A phenylalanine sits on a loop of our target, a DUF2815 domain-containing protein, with leucines and another aromatic ring on the strands nearby. Facing it is an 80-residue minibinder. Every structure and outcome we will discuss is computed; none has been measured.

Here is the target: MPSNTYTIKNAKLLFRNFAGVQDRFGNSARTFCVIIPDDAVEDFQQEGFNIKTLKPRDETEEPLPFIKVKVNFGGRPPKLVSILGKTRTLLNEQTVGALDFADLERADIAIRPYHGRTRAGVEFCSAYLDKGFFTIVEDELEAMYAEEEDDEEVPF

And here is the starting binder: GPLRSRIEFILENEKEAKKFLEEKINIAKEERAKSIEAFELNGNYLLIVEYRSGSTLRINAFLQKDGRYLMIVVLRRRPQ

Predicted starting complex, target first:
Amino acid sequence: MPSNTYTIKNAKLLFRNFAGVQDRFGNSARTFCVIIPDDAVEDFQQEGFNIKTLKPRDETEEPLPFIKVKVNFGGRPPKLVSILGKTRTLLNEQTVGALDFADLERADIAIRPYHGRTRAGVEFCSAYLDKGFFTIVEDELEAMYAEEEDDEEVPF
Amino acid sequence: GPLRSRIEFILENEKEAKKFLEEKINIAKEERAKSIEAFELNGNYLLIVEYRSGSTLRINAFLQKDGRYLMIVVLRRRPQ
């Protein structure tokens, strides 16, 4: 199905629930919120995404536009990669939950719209994660020893 | 101790969840944290603290079907 894919580089992810922890309605859906860059809001609105605003606790700060993104491993699973230093690890349904509390240095994501209709005939547009690259803050001590191992060879 | 710890527990209601979060916010302020971000969305709460040491504290408060709150606290300590 031809559909646009929306890329957000260096995305700010909030209320991460990649693990699918049960919500107040009993649903265990995997979701997260992503802040929409100001220069992309119009494009997201035109696609039909349900853009909401997140009010920071400090009421003097500006509300942040965001959308809720669904993560679905059925049918067409997303390509999700965690990056730690030089190592890339493909995430799957059993391992993606680690992203909930990872210290992300950077997240680059691609979002796919899904256009549907309710039983009452109301059209809607849901956001699904299509692809994601998640760079995790590297432990300084681990980075130091990993570099030494790469450089350390038996001389002769 | 471990460089990363994760604690999960249940609080009985929103009042208790907010009390827990405000206590952590106050501690972070007293320690002059580098940044303190706090959000609320649909009854769920998120607190993110970065300390001057480079340690981070992340707290999610998930509102459950029965009105209780699942608290998930993750502390990542920077080795000194």

That phenylalanine is target Phe15, and the binder's second and third strands lie against it. Its other strands meet target Phe101.

We begin with tyrosine in place of both Phe39 and Leu46. Both original residues touch target Leu14 and Phe15, and Phe39 also reaches Leu54 and Pro56. Predicted affinity decreases. The tyrosines keep those partners, and Tyr39 adds target Leu64, but binder Asn60 leaves target Phe101. Extra bulk may fit poorly, though we cannot separate the edits.

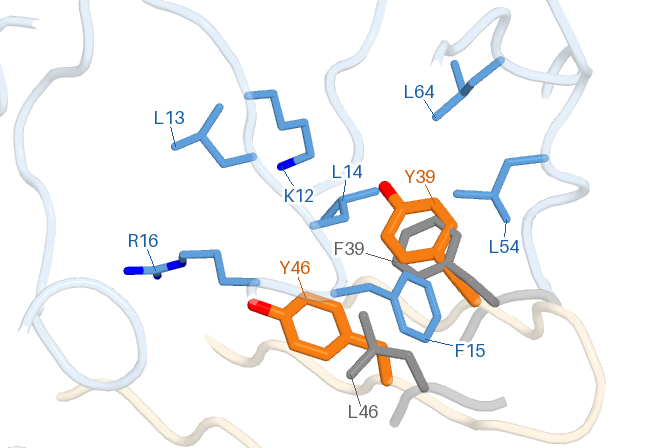
Tyrosine in place of Phe39 and Leu46, with old side chains gray, new ones orange, and target residues, including Leu14 and Phe15, blue. These views use one predicted model apiece and draw its polar contacts as dashes; some don't hold up in repeat predictions, and the text doesn't count them.

Now take methionine in place of Arg4, which grazes target Phe101 and Ala102, and glutamine in place of Leu46, against target Leu14 and Phe15. Predicted affinity hardly moves. In a shifted pose, Met4 has no steady partner, while Gln46 touches target Phe15 and hydrogen-bonds to its backbone, perhaps offsetting lost packing.

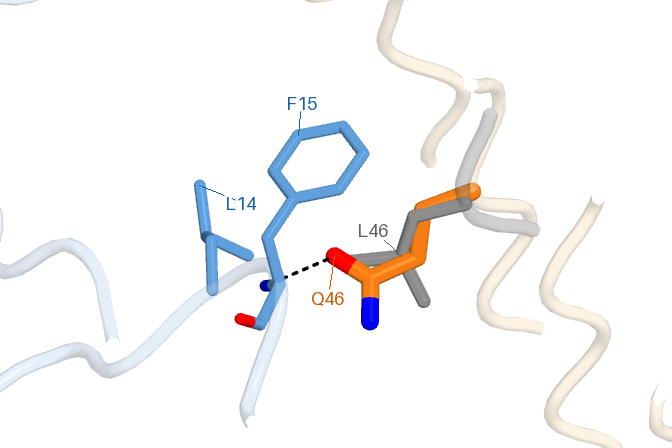
Glutamine in place of Leu46, beside target Leu14 and Phe15.

Binder Leu41 nestles among target Phe15, Leu54 and Phe66. With phenylalanine in its place, the variant is inferior by the score. The ring trades target Leu54 for Cys33, the binder shifts, and its Ala38 loses a backbone hydrogen bond to target Arg57. The ring is probably too bulky.

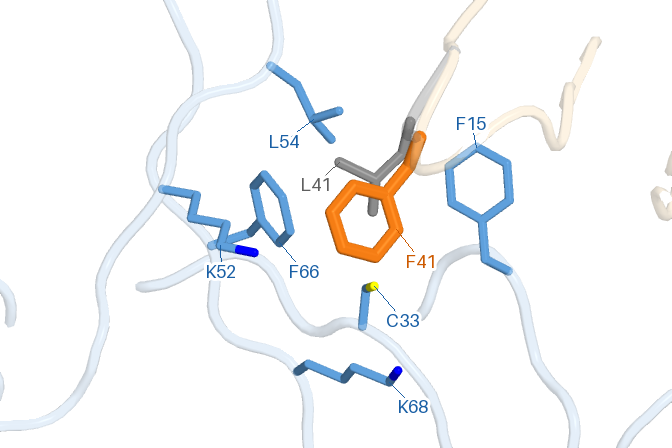
Phenylalanine in place of Leu41, near target Phe15, Cys33 and Phe66.

Next comes alanine in place of that same Leu41, with arginine in place of Asn60, which rests on target Phe101. Predicted affinity decreases sharply, and no reliable pose emerges. Alanine may leave the hydrophobic patch uncovered, but the arginine could also be responsible.

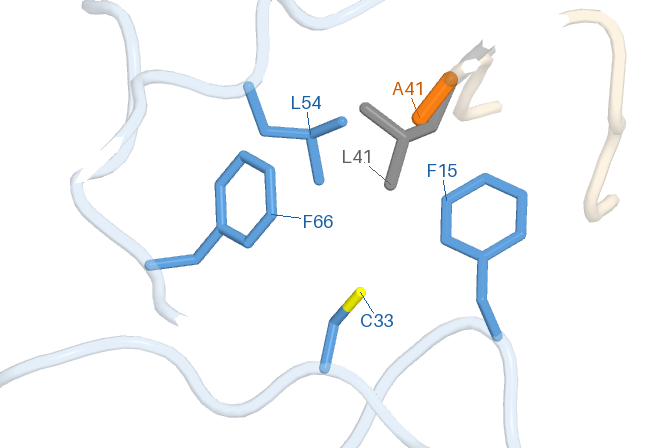
Alanine in place of Leu41, overlaid on the earlier pose near target Phe15, Leu54 and Phe66.

What about glutamine in place of Leu41, alone, in the same patch? This variant is far inferior by the score, and its placement is uncertain. Glutamine is close to leucine in size, so the likely cost is burying a polar amide.

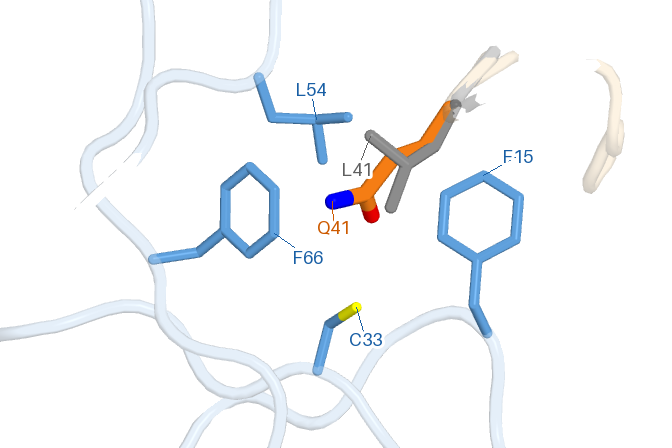
Glutamine in place of Leu41, overlaid on the earlier pose near target Phe15, Leu54 and Phe66.

Another variant changes two residues touching target Phe15: glutamate in place of Leu41 and valine in place of Leu46. We see a large decrease in predicted affinity, with no dependable pose. Burying a charge should be costly, although the shorter valine may contribute.

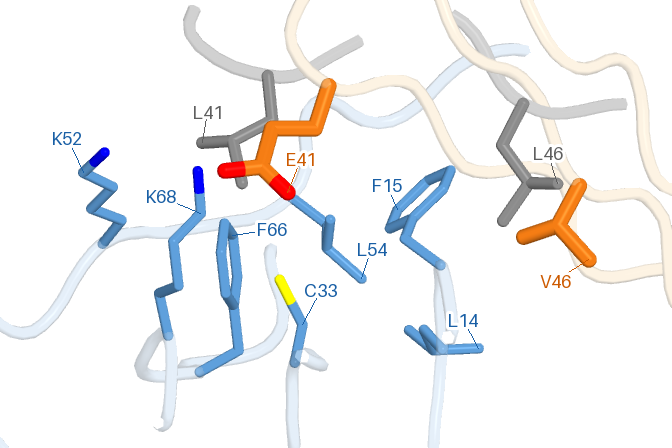
Glutamate in place of Leu41 and valine in place of Leu46, near target Leu14, Phe15 and Phe66.

Consider glutamine in place of Glu37, which forms a salt bridge with target Lys12, and valine in place of Ile72, which contacts target Phe101. By the score, the pair is far inferior. There is no trustworthy pose to inspect; lost charge, reduced packing or both could explain it.

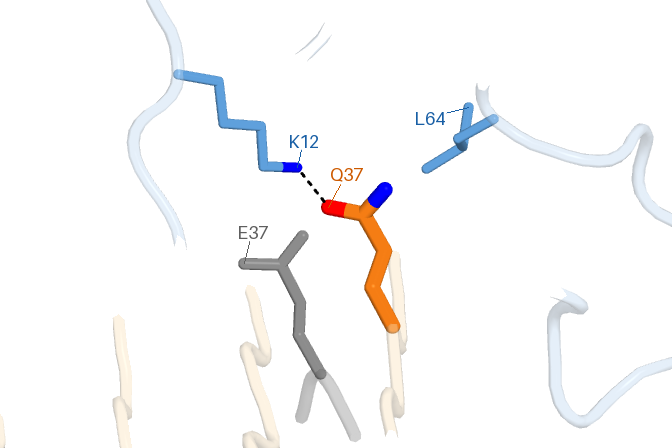
Glutamine in place of Glu37, near target Lys12 and Leu64.

Now we have isoleucine in place of Leu41, amid target Phe15, Leu54 and Phe66. Predicted affinity decreases. All those contacts survive, though binder Asn60 loses target Phe101. Since the side chain merely branches differently, shape seems to matter alongside hydrophobicity.

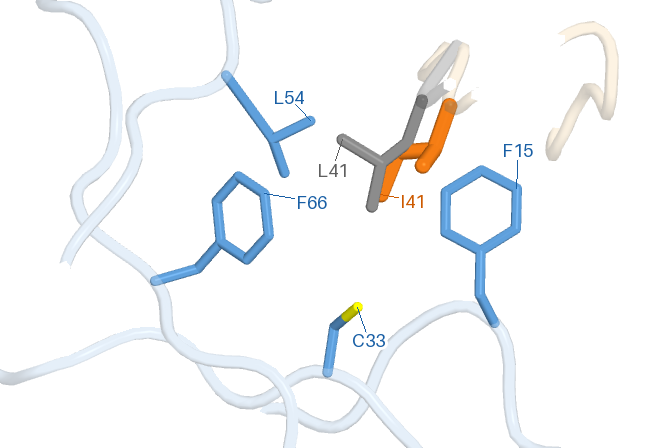
Isoleucine in place of Leu41, among target Phe15, Leu54 and Phe66.

Tyrosine in place of Leu3, which brushes target Asp139, comes with asparagine in place of Glu37, the partner of target Lys12. Predicted affinity decreases steeply, and the pose is unresolved. Both variants that neutralize Glu37 fare badly, suggesting its salt bridge matters, but neither isolates it.

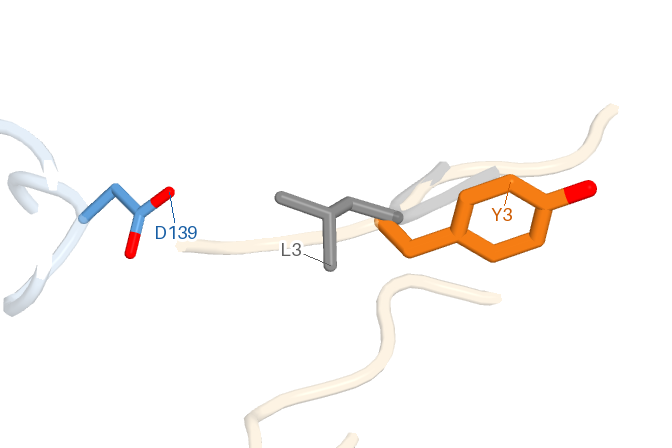
Tyrosine in place of Leu3, overlaid on the earlier pose near target Asp139.

Still on the starting binder, take lysine in place of Arg4, at the fringe of target Phe101 and Ala102. Predicted affinity increases, making this the best design so far. Lys4 only skims target Phe101, so the contacts do not explain the gain. We carry it forward.

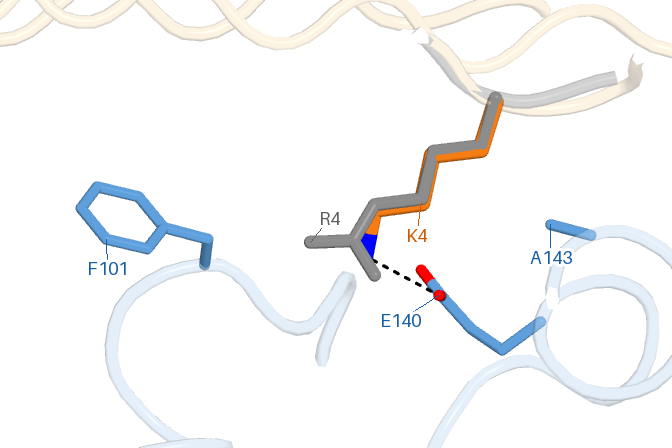
Lysine in place of Arg4, with the old binder overlaid on the new pose near target Phe101.

Next are glycine in place of Lys24, which has no steady target contact, and alanine in place of Glu40, which grazes target Phe15 and Leu54. The result is far inferior by the score. The pose shifts, yet neither position changes partners. Glycine might destabilize the binder's helix, but the contacts offer no answer.

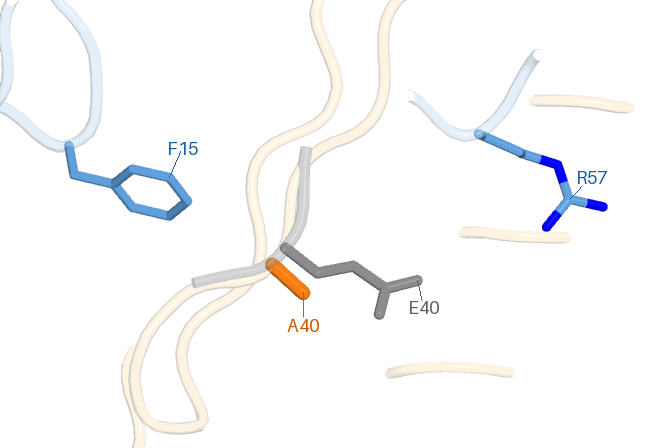
Alanine in place of Glu40, with target Phe15 and Arg57.

Now come aspartate in place of Asn42 and histidine in place of Leu70, where neither original residue steadily touches the target. Predicted affinity increases greatly, and both edits join the best design so far. In a shifted pose, Asp42 lies against target Arg24 and makes a backbone hydrogen bond to it, while His70 meets target Val21. Binder Phe62 also gains Val21, and binder Arg58 and Lys65 hydrogen-bond to the target backbone at Asp100 and Asp23, respectively. A broader grip on the target's loops probably helps, though the credit belongs to the pair.

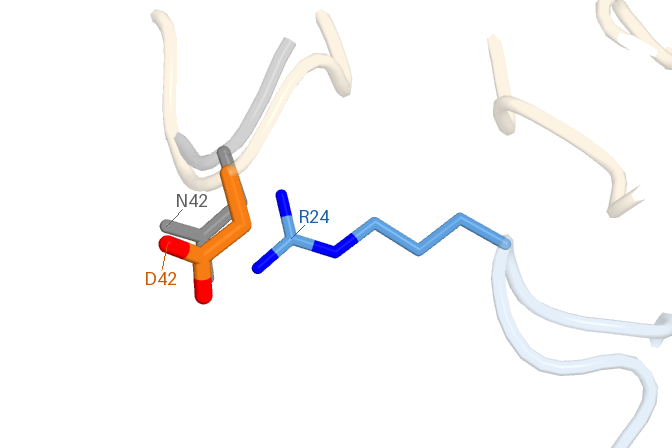
Aspartate in place of Asn42, beside target Arg24.

From there, take tyrosine in place of Ser5, which lacks a steady partner, and serine in place of Ala38, whose backbone pairs with target Arg57. Predicted affinity decreases markedly. Ser38 keeps that bond, but the pose moves: binder Gly1 gains a hydrogen bond to target Asp103, and binder Arg76 loses a salt bridge to target Asp139. These changes do not clearly explain so large a loss.

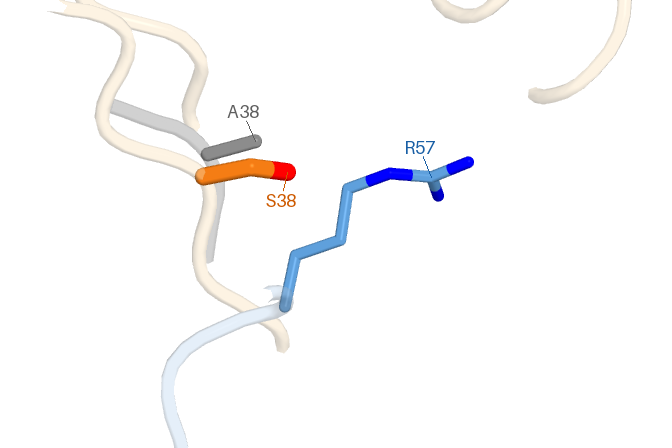
Serine in place of Ala38, beside target Arg57.

Lysine in place of Tyr45 and aspartate in place of Asn60 alter two residues that brush target Phe15, with Asn60 also grazing target Arg16. This variant is inferior by the score. Both still skim Phe15, but the binder shifts, losing contacts at target Pro56, Val21 and Asp23. The new charges may disturb its seating.

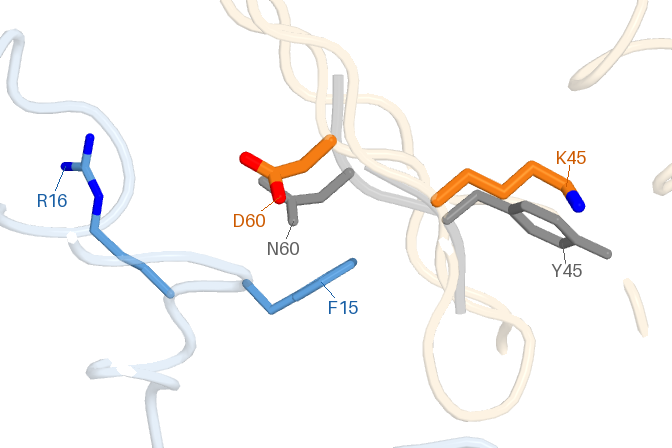
Lysine in place of Tyr45 and aspartate in place of Asn60, near target Phe15 and Arg16.

What of tyrosine in place of Arg6, against target Phe101, and tryptophan in place of Phe62, against target Asn17 and Val21? The score is about level. Those contacts persist and Trp62 adds target Phe15 and Arg16, while binder Arg76 loses its bridge to target Asp139. Touching more residues need not help.

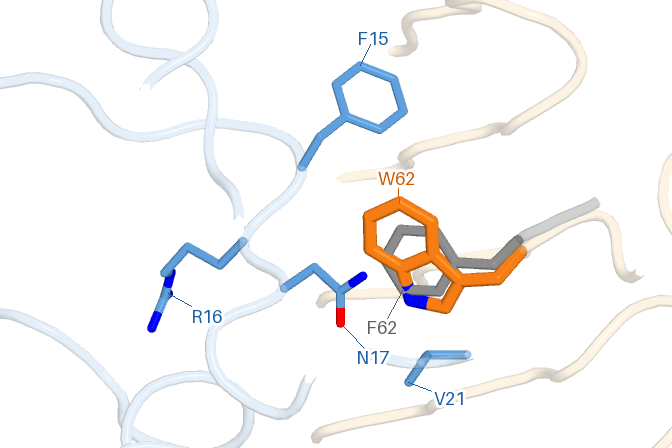
Tryptophan in place of Phe62, with target Phe15, Arg16, Asn17 and Val21.

We return to tyrosine in place of Phe39, now alone, where the ring touches target Leu14, Phe15, Leu54, Pro56 and Leu64. Predicted affinity is essentially unchanged, as are the partners. The hydroxyl seems tolerated, which casts suspicion on Tyr46 in our first variant, although the surrounding design differs.

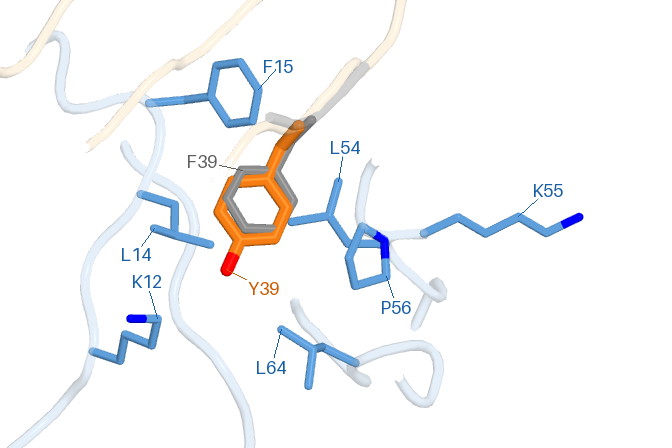
Tyrosine in place of Phe39, among target Leu14, Phe15, Leu54, Pro56 and Leu64.

In that same patch comes isoleucine in place of Phe39, with histidine in place of Leu3, which grazes target Asp139 and Glu142. The variant roughly ties with the best design so far. His3 brushes Asp139, Ile39 gives up target Pro56 and Leu64, and binder Glu22 and Ala38 release target Arg57. Binder Phe62 gains target Phe15, perhaps compensating.

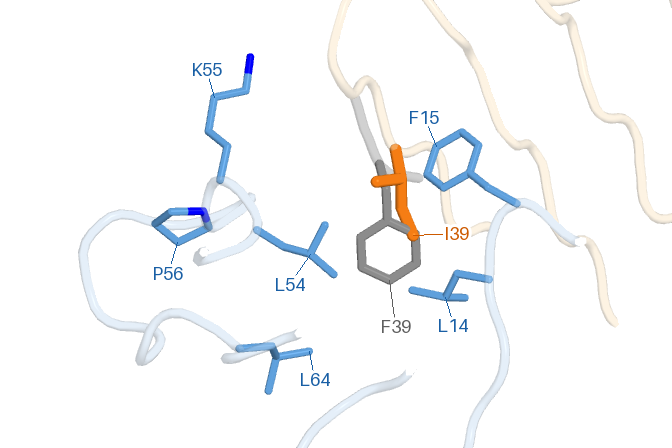
Isoleucine in place of Phe39, near target Leu14, Phe15 and Leu54.

Now take isoleucine in place of Arg6, which lies on target Phe101, and lysine in place of Ile7, which has no steady partner. This variant is superior by the score, and we keep both edits. Ile6 holds Phe101, Lys7 grazes target Val154, and binder Lys4 gains a salt bridge to target Asp103 as binder Arg76 loses its bridge to target Asp139. A nonpolar neighbor may suit Phe101, but neither edit is tested alone.

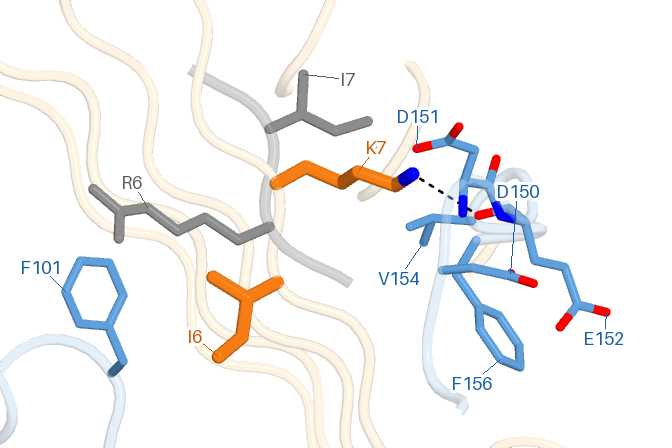
Isoleucine in place of Arg6 and lysine in place of Ile7, with target Phe101 and Val154.

Valine in place of Ile27, which makes no steady contact, accompanies valine in place of Ala38, the backbone partner of target Arg57. Predicted affinity stays about where it was. Val38 touches Arg57 without the hydrogen bond, and binder Asp42 gains a salt bridge with target Arg24, possibly an even trade.

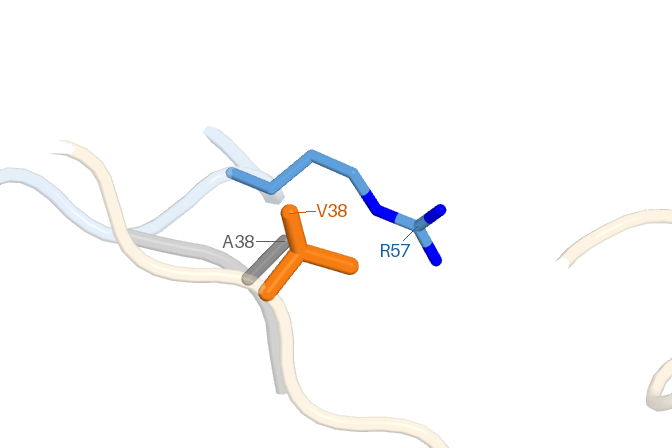
Valine in place of Ala38, beside target Arg57.

The best design overall therefore carries Lys4, Ile6, Lys7, Asp42 and His70. It is far superior to the start by the score, and its interface is confidently predicted.

Here is its sequence: GPLKSIKEFILENEKEAKKFLEEKINIAKEERAKSIEAFELDGNYLLIVEYRSGSTLRINAFLQKDGRYHMIVVLRRRPQ

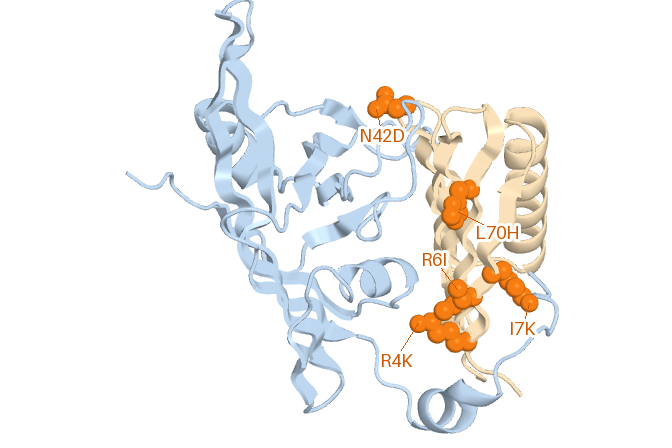
The whole final complex, with the target pale blue, the binder pale orange, and side chains that differ from the start as orange spheres.

So what does this target want? At its Phe15 patch, the predictions favor leucine at binder position 41 over every alternative tried. Position 39 is more forgiving, accepting phenylalanine, tyrosine or, in a paired edit, isoleucine, and leucine or perhaps glutamine serves at 46. Around target Phe101, the favored design has nonpolar Ile6, Ile72 and Val74, with Lys4 reaching target Asp103. It keeps Glu37 opposite target Lys12, and uses Asp42 and His70 together to engage the target loop from Val21 to Arg24.

The predictions argue against polar, aromatic or differently branched side chains at binder position 41. More tentatively, because the evidence comes from paired edits, they disfavor neutralizing Glu37, putting tyrosine at 46, or introducing glycine into the binder's helix.